# Mutating a minibinder against a GatB/YqeY domain-containing protein

The target was a GatB/YqeY domain-containing protein from Pseudomonadota.

Target sequence: MPVPATPLRDTLSENTKDAMRAKDSVRVSTLRLVNAAVKDRDIAARAEDRCEGISDAEILSILAKMVKQRQESAKTYDDNGRPELAERERTEIEIVREFMPQPLSEAELKDAIAKIVEDSGATCLKDMGKIMAQLKTDFAGRVDMGKAGAVVKSHLCSS

Starting binder, 63 residues: MDELKRLLIERNKLFKEAYEIDRKMENMNDKDYEKAEYKLDKIYEKIKKIYVKILKVLKKIKQ

The two are predicted to dock like this:
């Protein structure tokens, strides 16, 4: 049975309304930032004669960027003795991830890396950039690239 | 330190302003709703800039 895809922008909109009804202020503010970023890109897309705006894949790219930025902020807050601020960032990350494909498990990530290494013939650290780029392409939104980098480095250096 | 505290206060004020507008939008007619959306866009633009400034403050060589 083919399931009609609900556009991600509609899912984001409905969840924002739900968060307003639940009076969940952190969730509302997080989703409003997402909606604002999507709206900015839609406006640019219409200037290029894409009247329907950006695709779900482009929205996922925005979400991935937002997660990355918040991960960096959380690390910065931790490094500067502000764990309460890092906690807020991590809460926002979890909210955004609700609208992204499920991340790879540790086992799935290791398997994906092993396959990419095998297929590409990668043998050393200078191949790391190529492996990371392929992983990002194959599993957009499903991979913590910081964790993936550590796993790739460990595999290449242990060999 | 004073700069980070000021930025956080401003951020929280802007979030509160946005939340109050959001809360009222459910009952707005089309004209007021469009005006409220524009106001929200401006508030969130400011919040994004504050996040950039906060990161700059935290990343300076101050440690």
């Amino acid at each position: 049975m083919p399931v009609p895809a609900t556009p991600l922008r509609d899912t984001l909109s409905e969840n924002t309304k739900d968060a307003m009804r639940a009076k969940d202020s952190v969730r509302v503010s997080t989703l409003r930032l997402v909606n604002a970023a999507v709206k900015d890109r839609d406006i640019a897309a219409r200037a290029e004669d894409r009247c329907e705006g950006i695709s779900d894949a482009e929205i996922l790219s925005i979400l991935a960027k937002m997660v990355k930025q918040r991960q960096e902020s959380a690390k910065t807050y931790d490094d500067n003795g502000r764990p309460e601020l890092a906690e807020r960032e991590r809460t926002e990350i979890e909210i955004v991830r609700e609208f992204m494909p499920q991340p790879l498990s540790e086992a799935e990530l290791k398997d994906a890396i092993a396959k990419i290494v095998e297929d590409s013939g990668a043998t050393c650290l200078k191949d790391m950039g190529k492996i990371m780029a392929q992983l990002k392409t194959d599993f957009a939104g499903r991979v913590d690239m910081g964790k993936a980098g550590a796993v790739v480095k460990s595999h290449l250096c242990s060999s | 330190m004073d700069e980070l505290k000021r930025l956080l206060i401003e951020r929280n004020k802007l979030f509160k302003e946005a939340y109050e507008i959001d809360r009222k939008m459910e009952n707005m007619n089309d004209k007021d709703y469009e005006k409220a959306e524009y106001k929200l866009d401006k508030i969130y633009e400011k919040i994004k800039k504050i996040y950039v400034k906060i990161l700059k403050v935290l990343k300076k060589i101050k440690q």

All structures and binding effects described here came from prediction, not measurement.

## L to R at position 58

The first mutant changed L to R at position 58, and its predicted affinity fell. The leucine, on the binder's second helix, had rested against the target's T76 and Y77. With arginine, the complex could not be modelled confidently, so any explanation is tentative: a long, charged side chain may suit that patch poorly. The starting design remained the current lead.

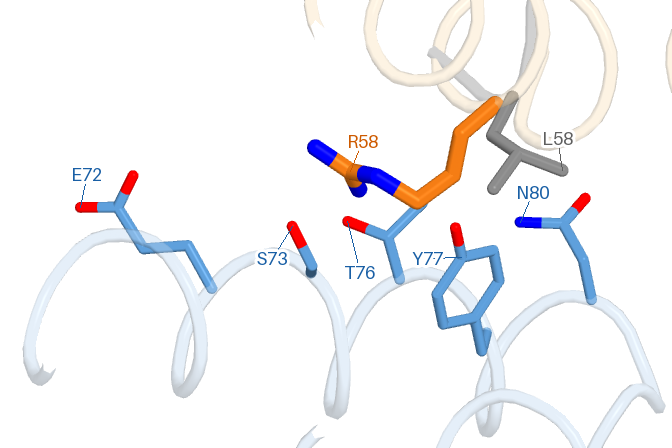
L to R at position 58, overlaid on the earlier pose near target S73, T76 and Y77, with the old side chain gray, the new one orange and target residues blue. Only one of the repeated predictions is pictured each time, with dashes for its possible hydrogen bonds; the text follows the consensus of the predictions, so the two can differ.

## E to D at position 26, I to M at position 61

With E to D at position 26 and I to M at position 61, the binder was predicted to hold the target far more firmly. Neither original residue had made a steady contact. D26, in the binder's loop, only grazed target R21, while M61, near the end of the second helix, reached target N80.

Elsewhere, binder F15 settled against target R88, Y51 against target L33, and E37 formed a salt bridge with target R32. Binder D41 and I54 stopped packing on target K39 and Y77. The gain may reflect this wider rearrangement, and neither mutation can be credited alone. Both were carried forward.

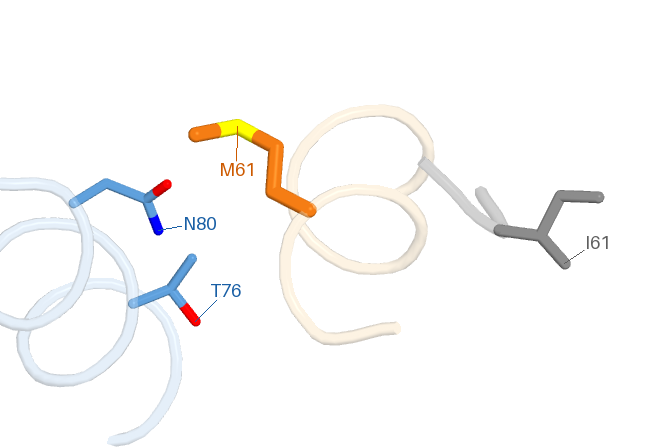
I to M at position 61 beside target T76 and N80, with the old binder overlaid on the new pose.

## Y to W at position 44, K to M at position 62

Next came Y to W at position 44 and K to M at position 62, and modelled binding deteriorated sharply. Both sit on the second helix. W44 kept tyrosine's contacts with target R32 and L33, and M62 added target D79 to lysine's contact with T76. However, the new F15 contact and E37 salt bridge vanished. The bulkier ring may have shifted the binder, though either mutation could be responsible. Both were dropped.

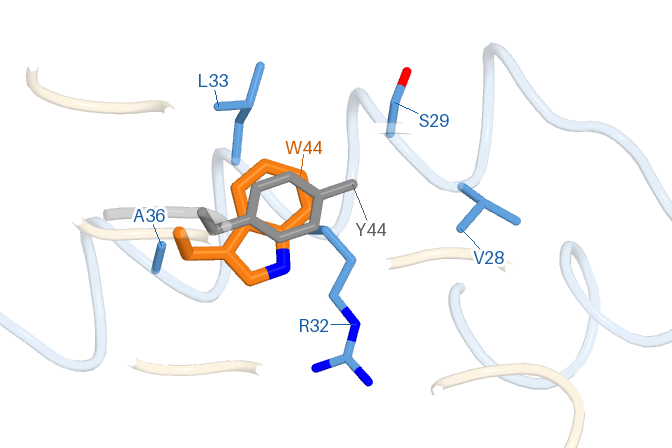
Y to W at position 44 among target S29, R32, L33 and A36.

## L to Y at position 55

Changing L to Y at position 55 improved predicted engagement. On the second helix, leucine had only brushed target Q69 and S73. Tyrosine packed against Q69 and hydrogen-bonded to target R70, while binder L40 gained a contact with target R32. A longer side chain with a polar tip seems to suit this polar stretch. The mutant became the current lead.

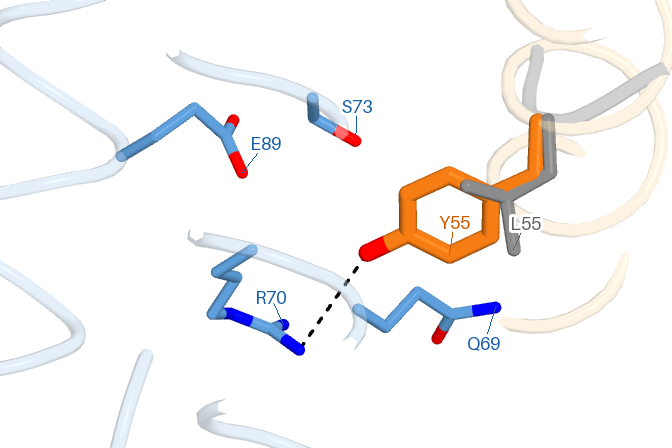
L to Y at position 55 near target Q69, R70 and S73.

## K to Y at position 48

With K to Y at position 48, the binder was expected to bind better. This second-helix lysine had formed a salt bridge with target D40, whereas tyrosine lay across A36, A37 and D40. Alanines leave a helix surface open to a flat ring, which probably outweighed the lost charge pair. Binder Y51 also gained packing on target R70 and E92, and Y55 on target E72, although binder Y19 left target S25. The mutation joined the current lead.

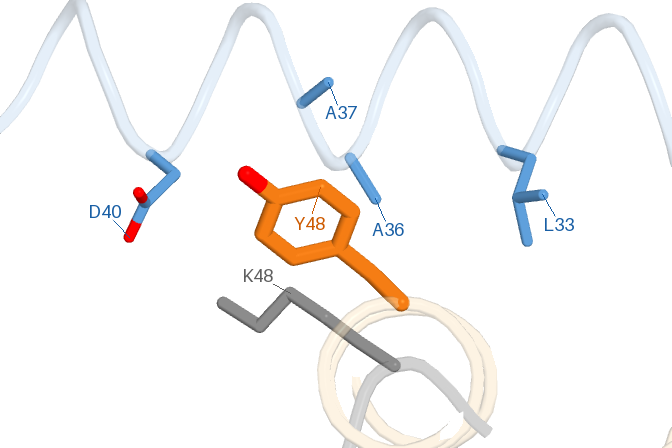
K to Y at position 48 beside target A36, A37 and D40.

## E to M at position 45, Y to Q at position 51

This mutant combined E to M at position 45 with Y to Q at position 51, and computed affinity held roughly steady. Along the second helix, E45 had scarcely met target A36, but methionine packed on A36, K39 and D40. Y51 had contacted target L33, R70 and E92, hydrogen-bonding to the last; glutamine kept only L33.

Binder K49 gained a salt bridge with target D40, while the first helix lost contacts with target L85 and R88. Gains and losses may have cancelled, and neither mutation was kept.

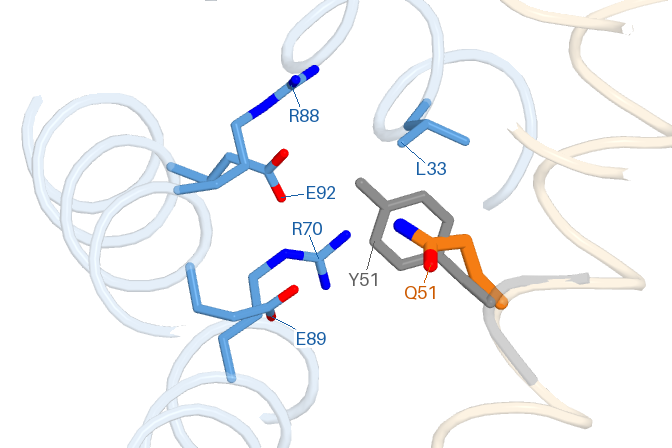
Y to Q at position 51 near target L33, R70 and E92.

## K to R at position 39

With K to R at position 39, the binder was predicted to hold on about as firmly. Neither side chain made a steady target contact from this second-helix position, and the charge was preserved. Binder R11 moved away from the like-charged target R88, with no clear benefit. The current lead stayed.

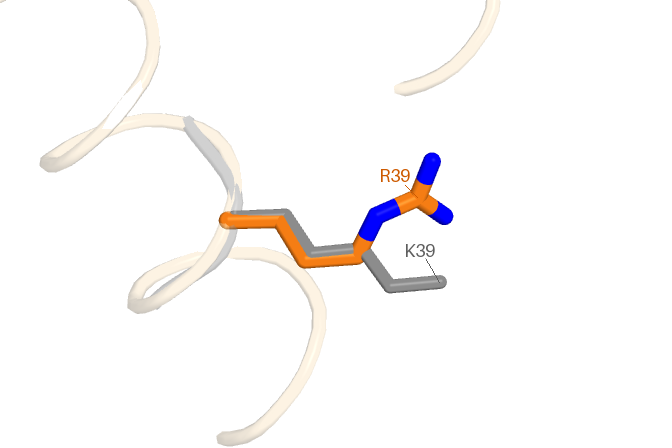
K to R at position 39, with no target residue close enough to draw.

## Y to Q at position 51

When Y to Q at position 51 was tried alone, modelled binding deteriorated. Glutamine again kept target L33 but lost R70 and E92, hydrogen bond included. Binder L8 and Y55 also lost their packing on target L85 and E72. Tyrosine's ring and hydroxyl apparently bridge sites that glutamine cannot, which suggests that M45 had compensated in the double mutant. Y51 was retained.

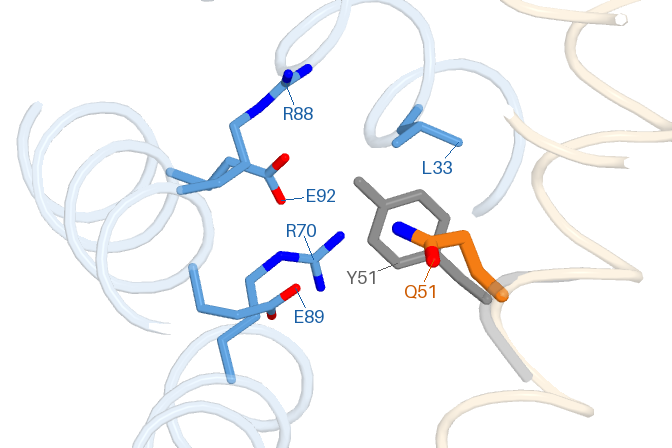
Y to Q at position 51 on its own, near target L33, R70 and E92.

## Y to F at position 48

Changing Y to F at position 48 left predicted engagement comparable to the current lead's. Phenylalanine covered the same target residues, A36, A37 and D40, so the ring seems to matter more than the hydroxyl. With no clear gain, tyrosine stayed.

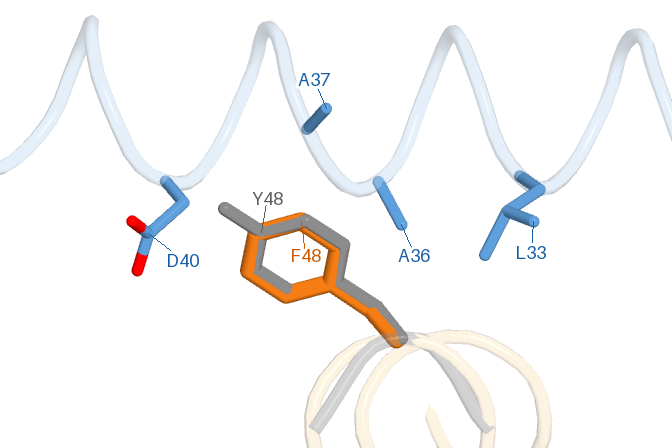
Y to F at position 48 against target A36, A37 and D40.

## L to A at position 58

With L to A at position 58, the binder was expected to bind far worse. Leucine had packed on target S73, T76 and Y77. Alanine kept the first two and made a backbone hydrogen bond to T76, but lost Y77. Binder M61 slid from target N80 to T76, and binder M1 met N80. A methyl group probably left too much space unfilled, and the mutation was discarded.

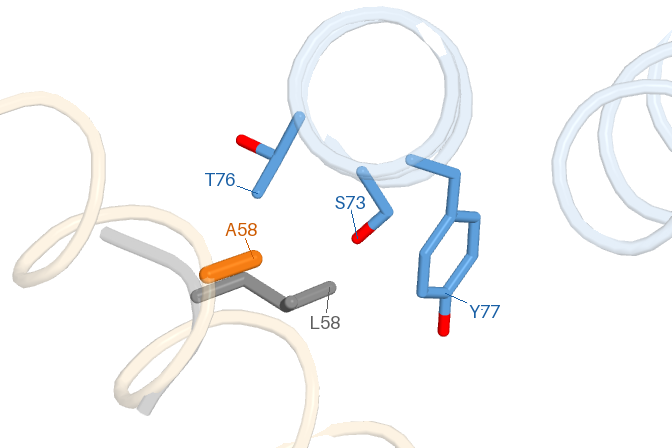
L to A at position 58 beside target S73, T76 and Y77.

## Y to Q at position 55

The next mutant changed Y to Q at position 55, and computed affinity fell. In the current lead, tyrosine packed on target Q69 and E72, its hydrogen bond now going to E72. Glutamine offered only a hydrogen bond to target S73, and binder Y48 lost touch with target D40. Polarity alone apparently could not replace the ring's broad surface, so Y55 stayed.

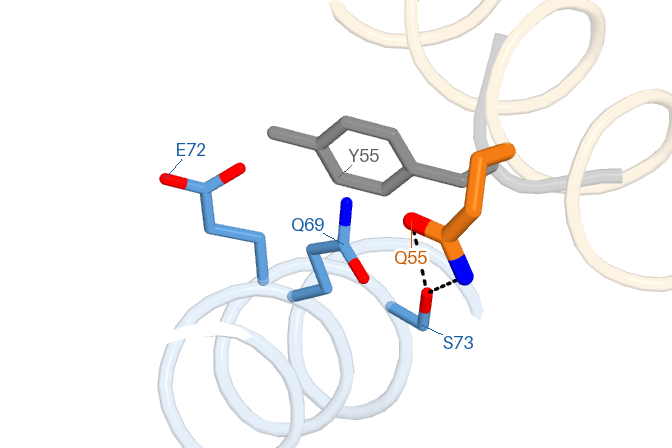
Y to Q at position 55 near target Q69, E72 and S73.

## L to P at position 8

With L to P at position 8, the binder was predicted to hold the target far less firmly. Proline still touched target L85, as leucine had, but binder Y48 lost target A37 and D40. Proline lacks the backbone NH that a helix needs, so it may have distorted the first helix and disturbed the second. It was not kept.

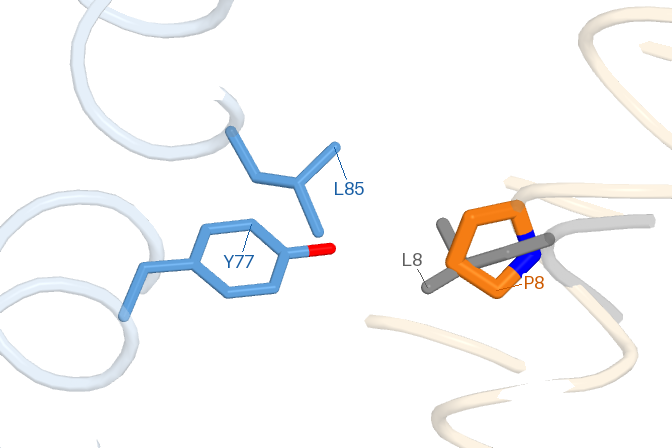
L to P at position 8 near target Y77 and L85.

## E to D at position 45

After E to D at position 45, modelled binding was essentially unchanged. Aspartate traded glutamate's faint contact with target A36 for a salt bridge with target K39. Exposed charge pairs compete with water and often add little, which may apply here. The current lead kept E45.

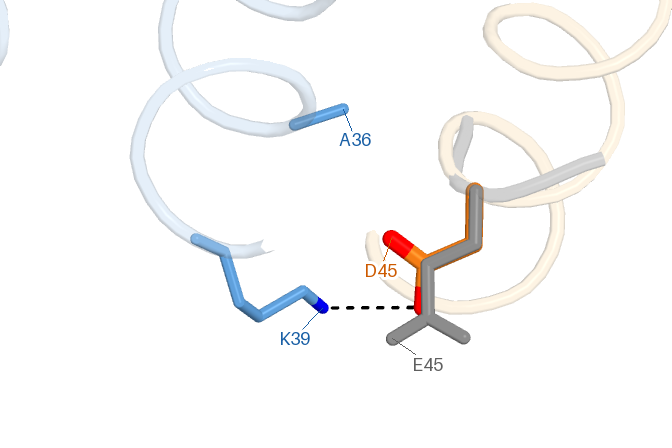
E to D at position 45 near target A36 and K39.

## E to M at position 37

Changing E to M at position 37 reduced predicted engagement. This second-helix glutamate had formed a salt bridge with target R32, which methionine only skimmed. No other contact changed, suggesting that this particular charge pair did contribute. E37 was retained.

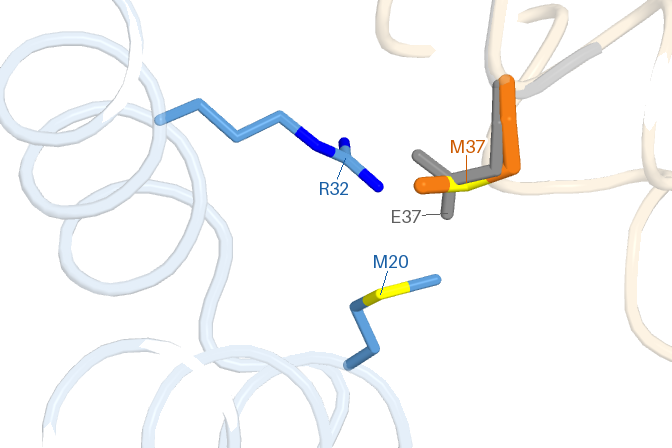
E to M at position 37 near target M20 and R32.

## D to L at position 22

With D to L at position 22, the binder was expected to bind far worse. In the current lead, this first-helix aspartate only grazed target M20, and the mutant gave no reliable bound structure, so the contacts do not explain the drop. D22 had paired with target R32 in the starting design, and its negative charge may still have mattered. It stayed.

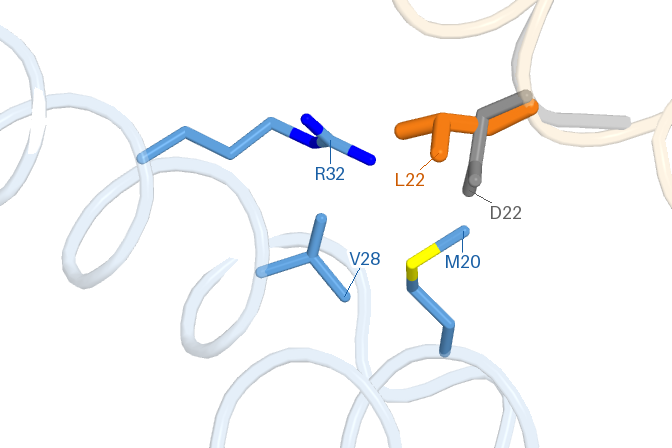
D to L at position 22, overlaid on the earlier pose near target M20, V28 and R32.

## Y to N at position 44

This mutant changed Y to N at position 44, and computed affinity fell. Tyrosine had spanned target S29, R32 and L33, while asparagine reached only R32. The smaller, polar side chain probably left the hydrophobic L33 less covered. Y44 was kept.

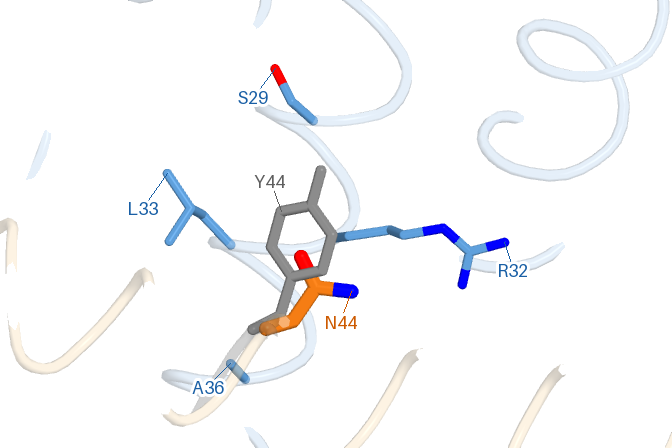
Y to N at position 44 among target S29, R32 and L33.

## L to Y at position 58

With L to Y at position 58, the binder's predicted hold was far weaker. Of leucine's target partners S73, T76 and Y77, tyrosine kept only T76, and the first helix lost its contacts with target L85 and R88. Together with the arginine and alanine mutants, this points to a snug site for a medium-sized hydrophobic residue. Leucine stayed.

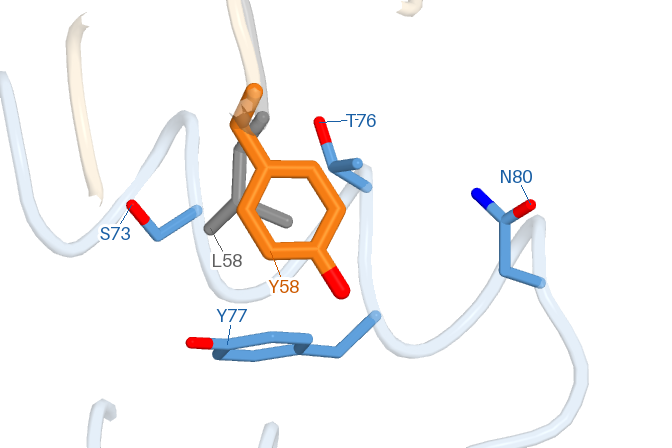
L to Y at position 58 beside target S73, T76 and Y77.

## L to F at position 8, R to N at position 11

After L to F at position 8 and R to N at position 11, modelled binding deteriorated sharply. On the first helix, F8 added target Y77 to leucine's contact with L85. N11 made no steady contact, removing arginine's close approach to the like-charged target R88. Yet binder F15 lost R88, and Y51 lost both its packing and its hydrogen bond with target E92. The larger ring might have wedged the partners apart, but the two effects cannot be separated. Neither mutation was kept.

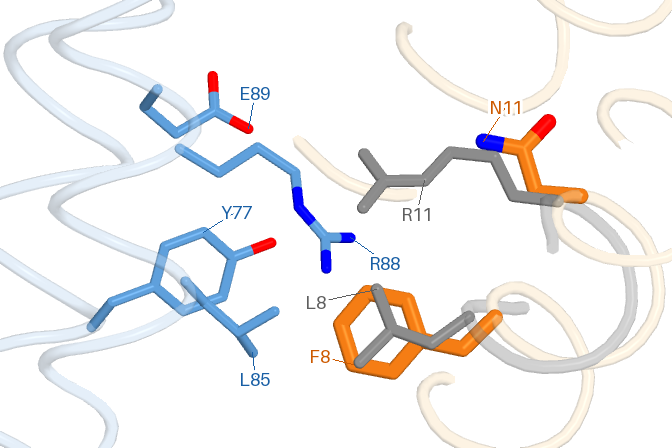
L to F at position 8 and R to N at position 11 near target Y77, L85 and R88.

## The final design

The best design was the lead that emerged from K to Y at position 48, carrying D26, Y48, Y55 and M61. It was predicted to bind far better than the start, with a confidently modelled interface.

Final sequence: MDELKRLLIERNKLFKEAYEIDRKMDNMNDKDYEKAEYKLDKIYEKIYKIYVKIYKVLKKMKQ

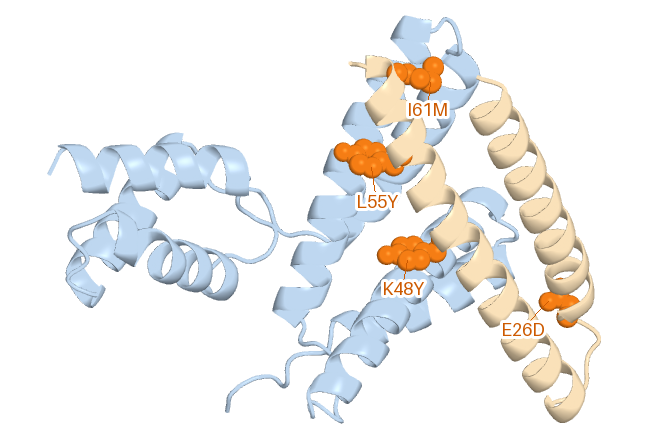
The whole final complex, with the target pale blue, the binder pale orange and side chains that differ from the start as orange spheres.

## What this target wants

The predictions favored a row of aromatic residues along the binder's second helix. Y44 covered target S29, R32 and L33, and either tyrosine or phenylalanine at 48 covered target A36, A37 and D40. Y51 and Y55 combined packing with hydrogen bonds to target E92 and E72, respectively.

They also favored leucine at 58 against target S73, T76 and Y77, and acidic residues at 22 and 37, the latter paired with target R32. On the first helix, L8 and F15 rested on target L85 and R88. D26, finally paired with target K23, and M61, on target N80, were supported only as a pair. Positions 39 and 45 tolerated conservative swaps.

The models argued against smaller polar residues at 44, 51 and 55, a smaller, bulkier or charged residue at 58, hydrophobic replacements at 22 and 37, and proline at 8. Larger rings at 8 and 44 also deserve caution, though each was tried only alongside another mutation.